# Fitting a minibinder to an NTF2 family protein

How do you cover exposed tryptophans when charged residues sit right beside them? Their broad rings suit nonpolar partners, while the neighboring aspartate, glutamate and lysine side chains are costly to bury without a polar counterpart. That is the problem posed by this site on a nuclear transport factor 2 (NTF2) family protein from Actinomycetes. Every structure and binding outcome here is a computer prediction, not a measurement.

Target sequence: MDTIPTPIKNFLDAVNRHDPDALSALTADATVDDWGKKLTGITEITAWSNKEFAGSNPTLTITDVKNDGDASQGGSVTITGDWQSDWANGPSAFTFTLDGDKISSMTIRKG

Starting minibinder, 65 residues: MLIEEVEAMISRADWEGAQYLRRAFLDMLEEAEASGELSAETVERLWERLKAAMKRHAEEHPNNN

In silico complex, binder last:
């Protein structure tokens, strides 16, 4: 299992602790793609997260980490794991890109 | 799209299909509330029914290791 870049590890740890400040890990103009719903900017992402992401009482158990290049240099990191939440339980894959020490995008699909 | 139809479709879907159905129905609820077609109270009730349907799907399709 590859090393998780620190900004992403801190974000996922905060999500698993149900930390209300978890989204501070994202850039102000970050994007999220939740199974096809494209969100841009922290205002839209926060509203979505309160309803569907952080607000679903999630726990992610990581089973794989795959780097495709360097996430801070145009590459990405895909975190695969078992997602347990109020909505559904199943294998999920989270693909991240970074801008400096912050997450610039997160895409959610089947793991 | 009627909630009963979505509930039935989710029950028959695999995990990936259920997630896309959830996404589609939630997007429809958001649009209906924004346009005033549905009240916030109605959207909340439909939201809770959809959540229950997704929970039942997870119970019927546990992730085997």
């Amino acid at each position: 299992m590859d090393t998780i870049p620190t900004p992403i590890k801190n974000f996922l740890d905060a999500v698993n602790r149900h930390d209300p400040d978890a989204l501070s890990a994202l850039t102000a103009d970050a994007t999220v793609d939740d199974w096809g719903k494209k969100l841009t900017g922290i205002t839209e992402i926060t509203a979505w997260s309160n309803k569907e992401f952080a607000g679903s009482n999630p726990t992610l158990t990581i089973t794989d980490v795959k780097n495709d290049g360097d996430a801070s240099q145009g590459g990405s990191v895909t975190i695969t794991g078992d997602w347990q939440s109020d909505w559904a339980n199943g294998p999920s894959a989270f693909t991240f890109t970074l801008d400096g020490d912050k997450i610039s995008s997160m895409t959610i699909r089947k793991g | 799209m009627l909630i009963e139809e979505v509930e039935a479709m989710i029950s028959r879907a695999d995990w990936e299909g259920a997630q896309y159905l959830r996404r589609a129905f939630l997007d429809m609820l958001e649009e209906a509330e924004a346009s005033g077609e549905l009240s916030a109270e109605t959207v909340e009730r439909l939201w809770e029914r959809l959540k229950a349907a997704m929970k039942r799907h997870a119970e019927e399709h546990p992730n085997n290791n």

The binder meets the target with its second and third helices. Helix 2 lies across target Trp35 and the charges around it, and both helices reach target Trp87, in a loop. Each step alters the working design, meaning the best sequence so far, and only an improvement is carried forward.

## Step 1: W15Y

Q: Is W15Y predicted to hurt or help binding to the target?

A: Neither. On binder helix 2, Trp15 lies along target Ala88 through Pro91 and hydrogen bonds to the Pro91 backbone. Tyrosine keeps that bond but trades Ala88 and Asn89 for target Trp35 and Lys110, while binder Glu16 slips off Lys110. The exchange appears roughly even, and Trp15 stays.

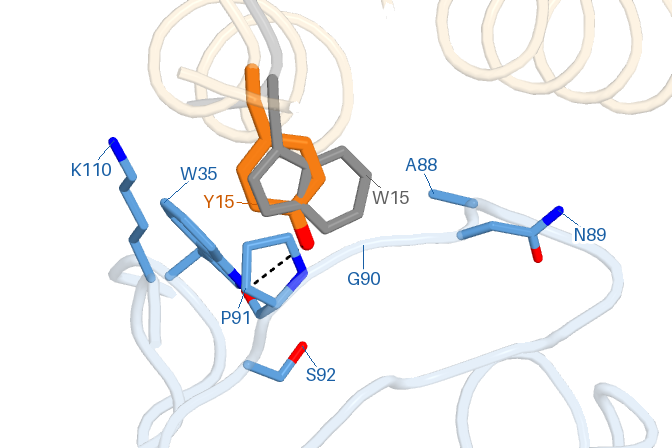
W15Y, with the old side chain in gray, the new one in orange, and target residues including Trp35, Pro91 and Lys110 in blue. Each close-up shows one of several predicted models, with close polar atoms joined by dashes; only those that persist from model to model count as bonds in the text.

## Step 2: W15N

Q: Would swapping the working design for the W15N variant improve our hit?

A: No, it is a predicted setback. Asparagine only grazes target Asn89, Gly90 and Pro91, and the backbone hydrogen bond disappears. Binder Glu16 gains a salt bridge to target Lys110, but that does not make up the loss. Since tyrosine is tolerated, this position probably needs a large ring.

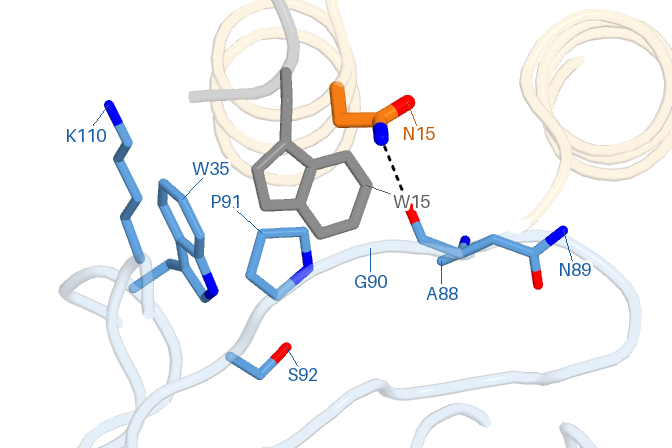
W15N beside target Ala88, Asn89, Gly90 and Pro91.

## Step 3: A58E

Q: Does A58E strengthen binding to the target?

A: No, predicted binding stays about the same. Ala58, on binder helix 3, rests against target Asn89. Glutamate adds a hydrogen bond to that residue, and binder Met54 picks up target Ala88. The cost of drawing a carboxylate partly out of water may cancel these gains, and the change is dropped.

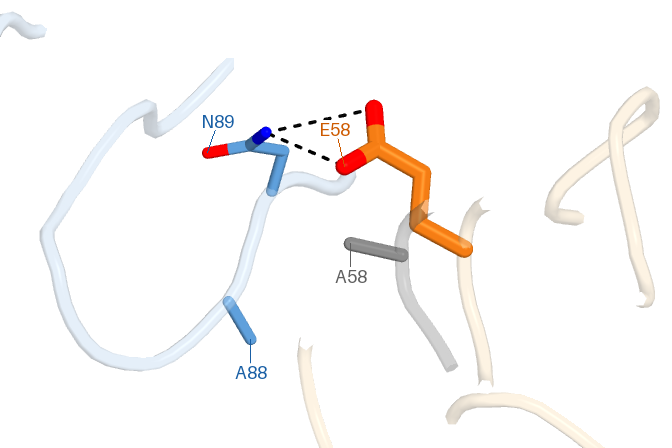
A58E with target Ala88 and Asn89.

## Step 4: V6I/W47Y

Q: Does V6I/W47Y weaken the interaction between binder and target?

A: No, the modelled interaction is essentially unaffected. Binder position 6, on helix 1, has no lasting contact with the target as either residue. On helix 3, Trp47 touches target Lys51, Glu52 and Trp87, whereas the smaller tyrosine reaches only Trp87. Binder Met54 also loses touch with Trp87. The contacts do not explain why these losses cost so little. Neither change is kept.

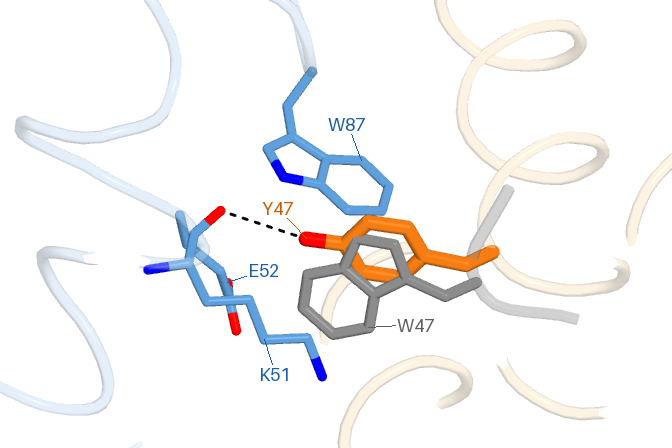
W47Y with target Lys51, Glu52 and Trp87.

## Step 5: R22L/A58V

Q: Does R22L/A58V hurt or help binding?

A: It hurts predicted binding badly. Arg22, on binder helix 2, forms salt bridges with target Asp34 and Glu52 and leans on Trp87, while binder Ala58 touches target Asn89. The variant cannot be placed reliably on the target, so its contacts are unknown. Leucine cannot pair with acidic residues, which makes the lost arginine a plausible cause, but the bulkier Val58 could also contribute.

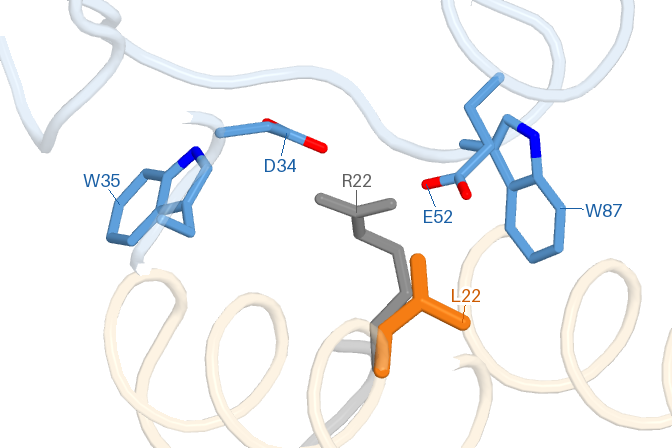
R22L, with the variant laid onto the earlier design's pose, near target Asp34, Trp35, Glu52 and Trp87.

## Step 6: Q19F

Q: Would the Q19F variant be an improvement on the working design?

A: No, it is a computed setback. Position 19 on binder helix 2 meets target Trp35 as either glutamine or phenylalanine. Elsewhere, binder Arg23 gains a hydrogen bond to the target Asp34 backbone, and binder Glu30 pairs with target Lys51. However, binder Trp15 loses target Gly90 and Pro91, hydrogen bond included. The added ring may push its helical neighbor out of place.

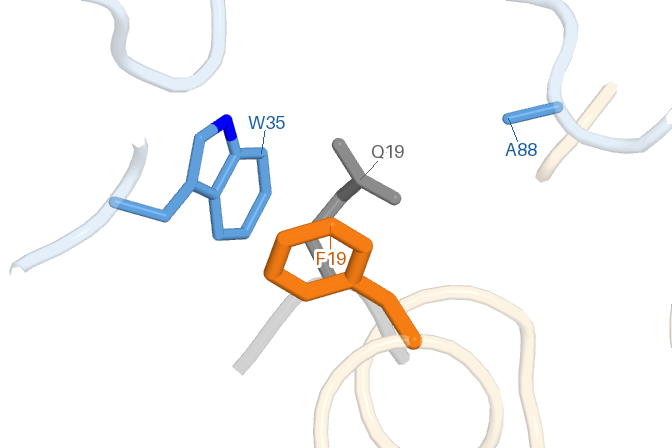
Q19F beside target Trp35 and Ala88.

## Step 7: M54F

Q: Does M54F strengthen the binder's hold on the target?

A: Yes, it strengthens predicted binding. On binder helix 3, both methionine and phenylalanine lie against target Trp87, but a rigid, flat ring probably fits the indole better than a flexible chain does. Nearby, binder Lys55 gains a backbone-to-backbone hydrogen bond with target Asp86, and binder Ala58 reaches target Ala88. Binder Glu16 also forms a salt bridge with target Lys110. Phe54 joins the working design.

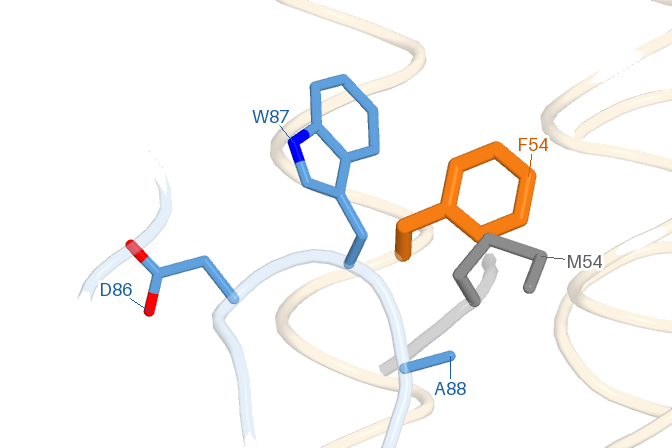
M54F with target Asp86, Trp87 and Ala88.

## Step 8: K55Y

Q: Does K55Y weaken the interaction?

A: Yes, it weakens the modelled interaction. Lys55, on binder helix 3, holds target Asp86 through both a backbone hydrogen bond and a salt bridge. Tyrosine keeps the backbone bond and touches the aspartate, but offers no positive charge, which likely explains the decline. Binder Asn63 also drifts from target Asn89 and Gly90. Lys55 stays.

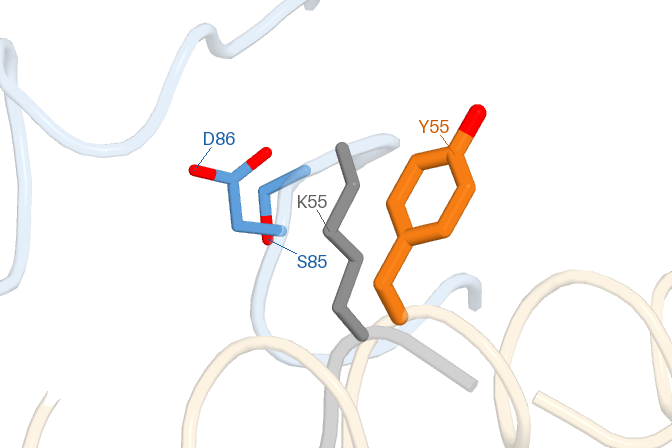
K55Y next to target Ser85 and Asp86.

## Step 9: R23N

Q: Is R23N expected to hurt or help binding?

A: It is expected to hurt. Arg23, on binder helix 2, pairs with target Asp34 and Glu52 and lies against Trp35 and the like-charged Lys37. Asparagine still touches Lys37 and hydrogen bonds to the backbone of Asp34 and Trp35, but the salt bridges vanish, and binder Glu30 ends up near target Glu52, another acid. The arginine's charge seems worth having despite the nearby lysine, and it is retained.

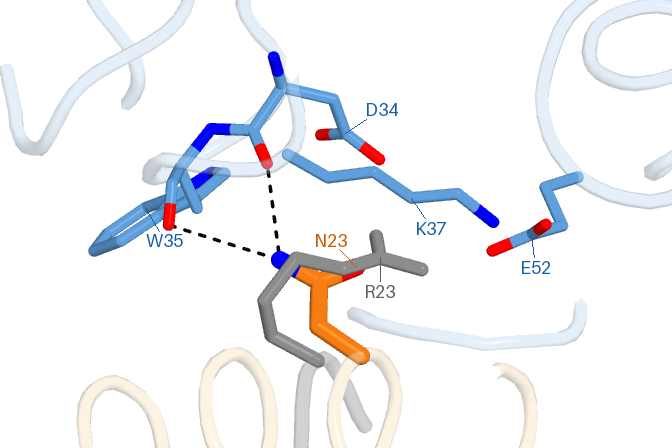
R23N among target Asp34, Trp35, Lys37 and Glu52.

## Step 10: W15Y

Q: Would swapping the current working design for its W15Y variant improve our hit?

A: Yes, it is a large predicted improvement. Tyrosine now preserves the tryptophan's contacts from target Ala88 through Pro91, adds Trp35, and hydrogen bonds to Ser92 in place of the Pro91 backbone. Binder Gln19 also gains target Ala88.

The same change is neutral in step 1, and the only difference in sequence is Phe54. That ring may seat the binder against the target loop in a way that tyrosine can exploit. A change's value can depend on the rest of the design, and this time Tyr15 is carried forward.

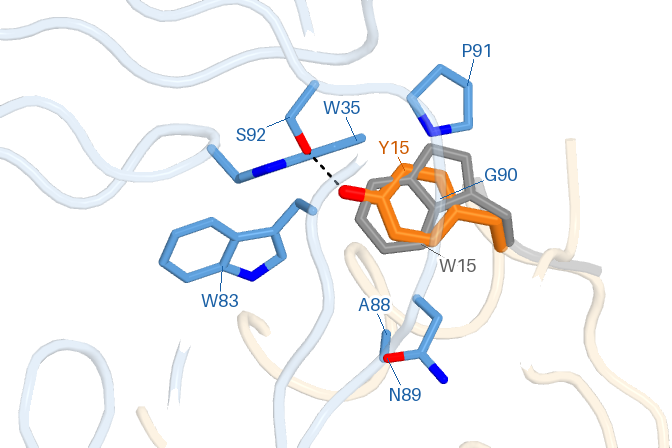
W15Y with target Trp35, Trp83 and the stretch from Ala88 to Ser92.

## Step 11: W47Y/N64G

Q: Does W47Y/N64G strengthen binding?

A: Yes, computed binding gets stronger. Binder Tyr47 touches target Lys51 and Trp87, just as the tryptophan does. In the binder's tail, Asn64 only brushes target Asn89, and glycine brushes Asn89 and Gly90. Such similar contacts do not explain the gain, and neither change can be credited alone. Both enter the working design.

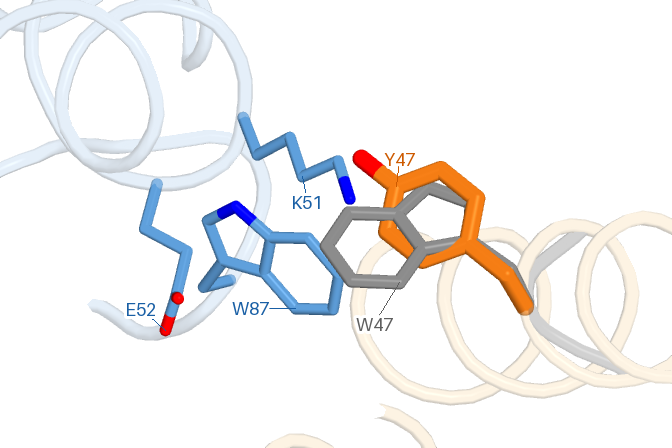
W47Y beside target Lys51, Glu52 and Trp87.

## Step 12: Y20T

Q: Does Y20T weaken the interaction with the target?

A: No, the predicted interaction hardly changes. Tyr20, on binder helix 2, rests on target Trp35, which the shorter threonine scarcely reaches. Meanwhile, binder Gly64 gains a backbone hydrogen bond with target Asn89. Other helix 2 residues also cover Trp35, perhaps making this ring dispensable. With no advantage to the swap, Tyr20 stays.

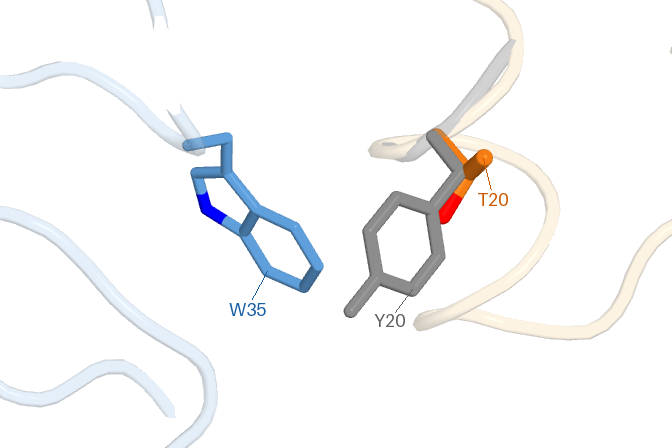
Y20T next to target Trp35.

## Step 13: Y47V

Q: Does Y47V hurt or help binding?

A: It hurts, according to the prediction. Binder Tyr47 spans target Lys51 and Trp87, while valine makes no consistent contact. Binder Lys51 finds target Asp86 and the Gly55 backbone, and binder Gly64 bonds to the target Asn89 backbone, without repaying the loss. Position 47 appears to need the reach of tyrosine or tryptophan, and Tyr47 remains.

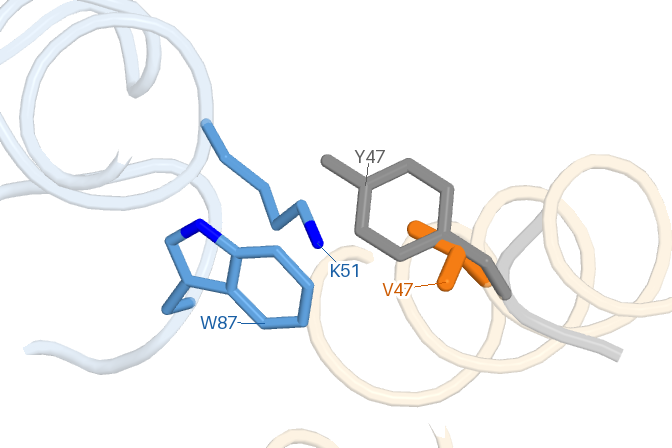
Y47V with target Lys51 and Trp87.

## Step 14: F54L

Q: Would replacing the working design with the F54L variant improve our hit?

A: No, it is a large predicted setback. Binder Phe54 sits against target Trp87, but leucine only skims it. Binder Tyr15 also loses target Ala88, Asn89 and its hydrogen bond to Ser92, picking up Lys110 instead. New contacts from binder Leu50 to target Trp87 and from binder Tyr47 to target Lys51 do not compensate. Hydrophobicity alone seems insufficient here, and Phe54 stays.

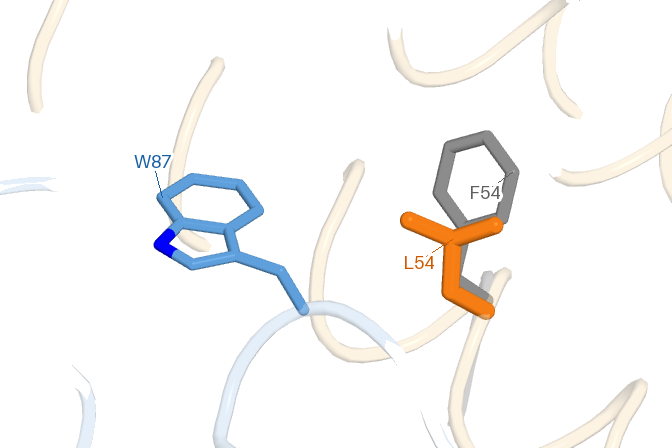
F54L at target Trp87, with the old binder laid onto the new pose.

## Step 15: D27E/F54M

Q: Does D27E/F54M strengthen binding to the target?

A: No, modelled binding gets much weaker. On binder helix 2, Glu27 preserves the aspartate's salt bridge to target Lys37 and also lies against that residue. Binder Met54, unlike phenylalanine, makes only glancing contact with target Trp87. Binder Tyr15 shifts from target Ala88 and Asn89 to Lys110, which binder Glu16 no longer rests against. The contacts point toward position 54, though this pair alone cannot settle the cause. Both changes are dropped.

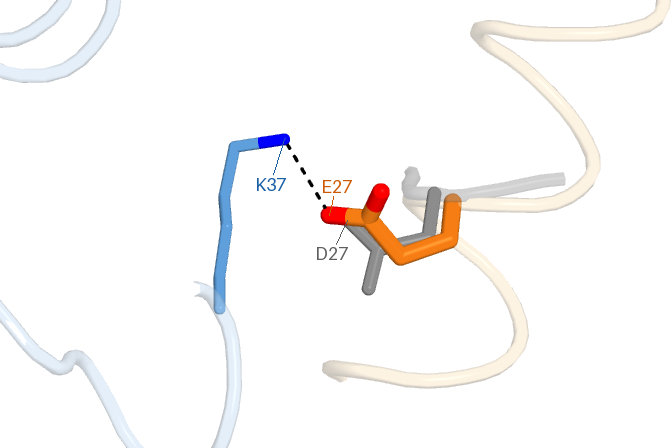
D27E beside target Lys37.

## Step 16: F54M

Q: Does F54M on its own weaken the interaction?

A: Yes, it greatly weakens the predicted interaction, so D27E is not needed for a loss of this size. Methionine again hardly meets target Trp87. Binder Leu50 reaches that ring and binder Ala58 touches target Asn89, but binder Tyr15 gives up target Ala88, Asn89 and Ser92 for Lys110, as it does with F54L. This supports the idea that Phe54, which is kept, helps position Tyr15.

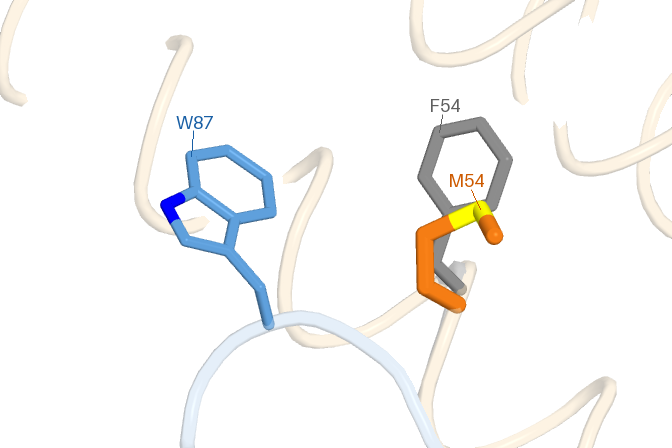
F54M at target Trp87, with the old binder laid onto the new pose.

## The resulting design: W15Y/W47Y/M54F/N64G

The best design is the one reached in step 11. It is predicted to bind far better than the starting sequence, and its interface is modelled with confidence.

Final sequence: MLIEEVEAMISRADYEGAQYLRRAFLDMLEEAEASGELSAETVERLYERLKAAFKRHAEEHPNGN

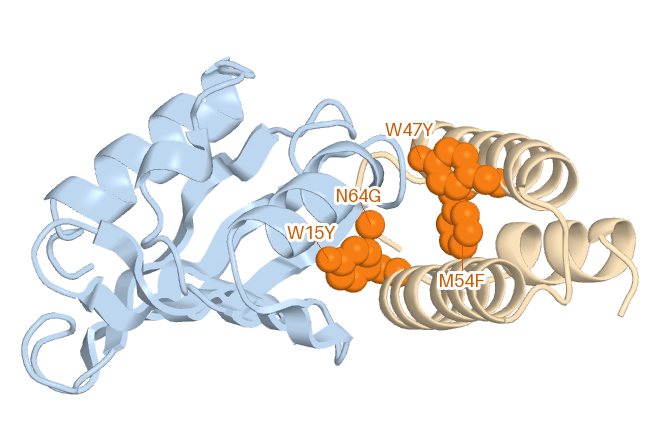
The whole final complex, with the target in pale blue, the binder in pale orange, and side chains that differ from the start as orange spheres.

## What this target wants from a binder

Above all, the predictions favor a pair of aromatic residues on the binder. Phe54 lies against target Trp87, while Tyr15 covers target Trp35 and Ala88 through Pro91 and, in the final model, hydrogen bonds to both Ser92 and the Pro91 backbone. Tyrosine's advantage over tryptophan appears only with Phe54 present. Binder position 47 also favors a large ring, long enough to reach target Lys51 and Trp87.

Around these rings, the predictions favor complementary charges: binder Arg23, and probably Arg22, facing target Asp34 and Glu52, and binder Lys55 near target Asp86, although that salt bridge is absent from the final model. Binder Asp27 and Glu30 pair with target Lys37, and binder Glu16 with target Lys110, but no step tests removing those charges.

Binder positions 20 and 58 look more forgiving, tolerating threonine and glutamate respectively. The predictions argue against small side chains at binder positions 15 and 47, phenylalanine at 19, the neutral replacements tried at 23 and 55, and especially the R22L/A58V pair and leucine or methionine at 54.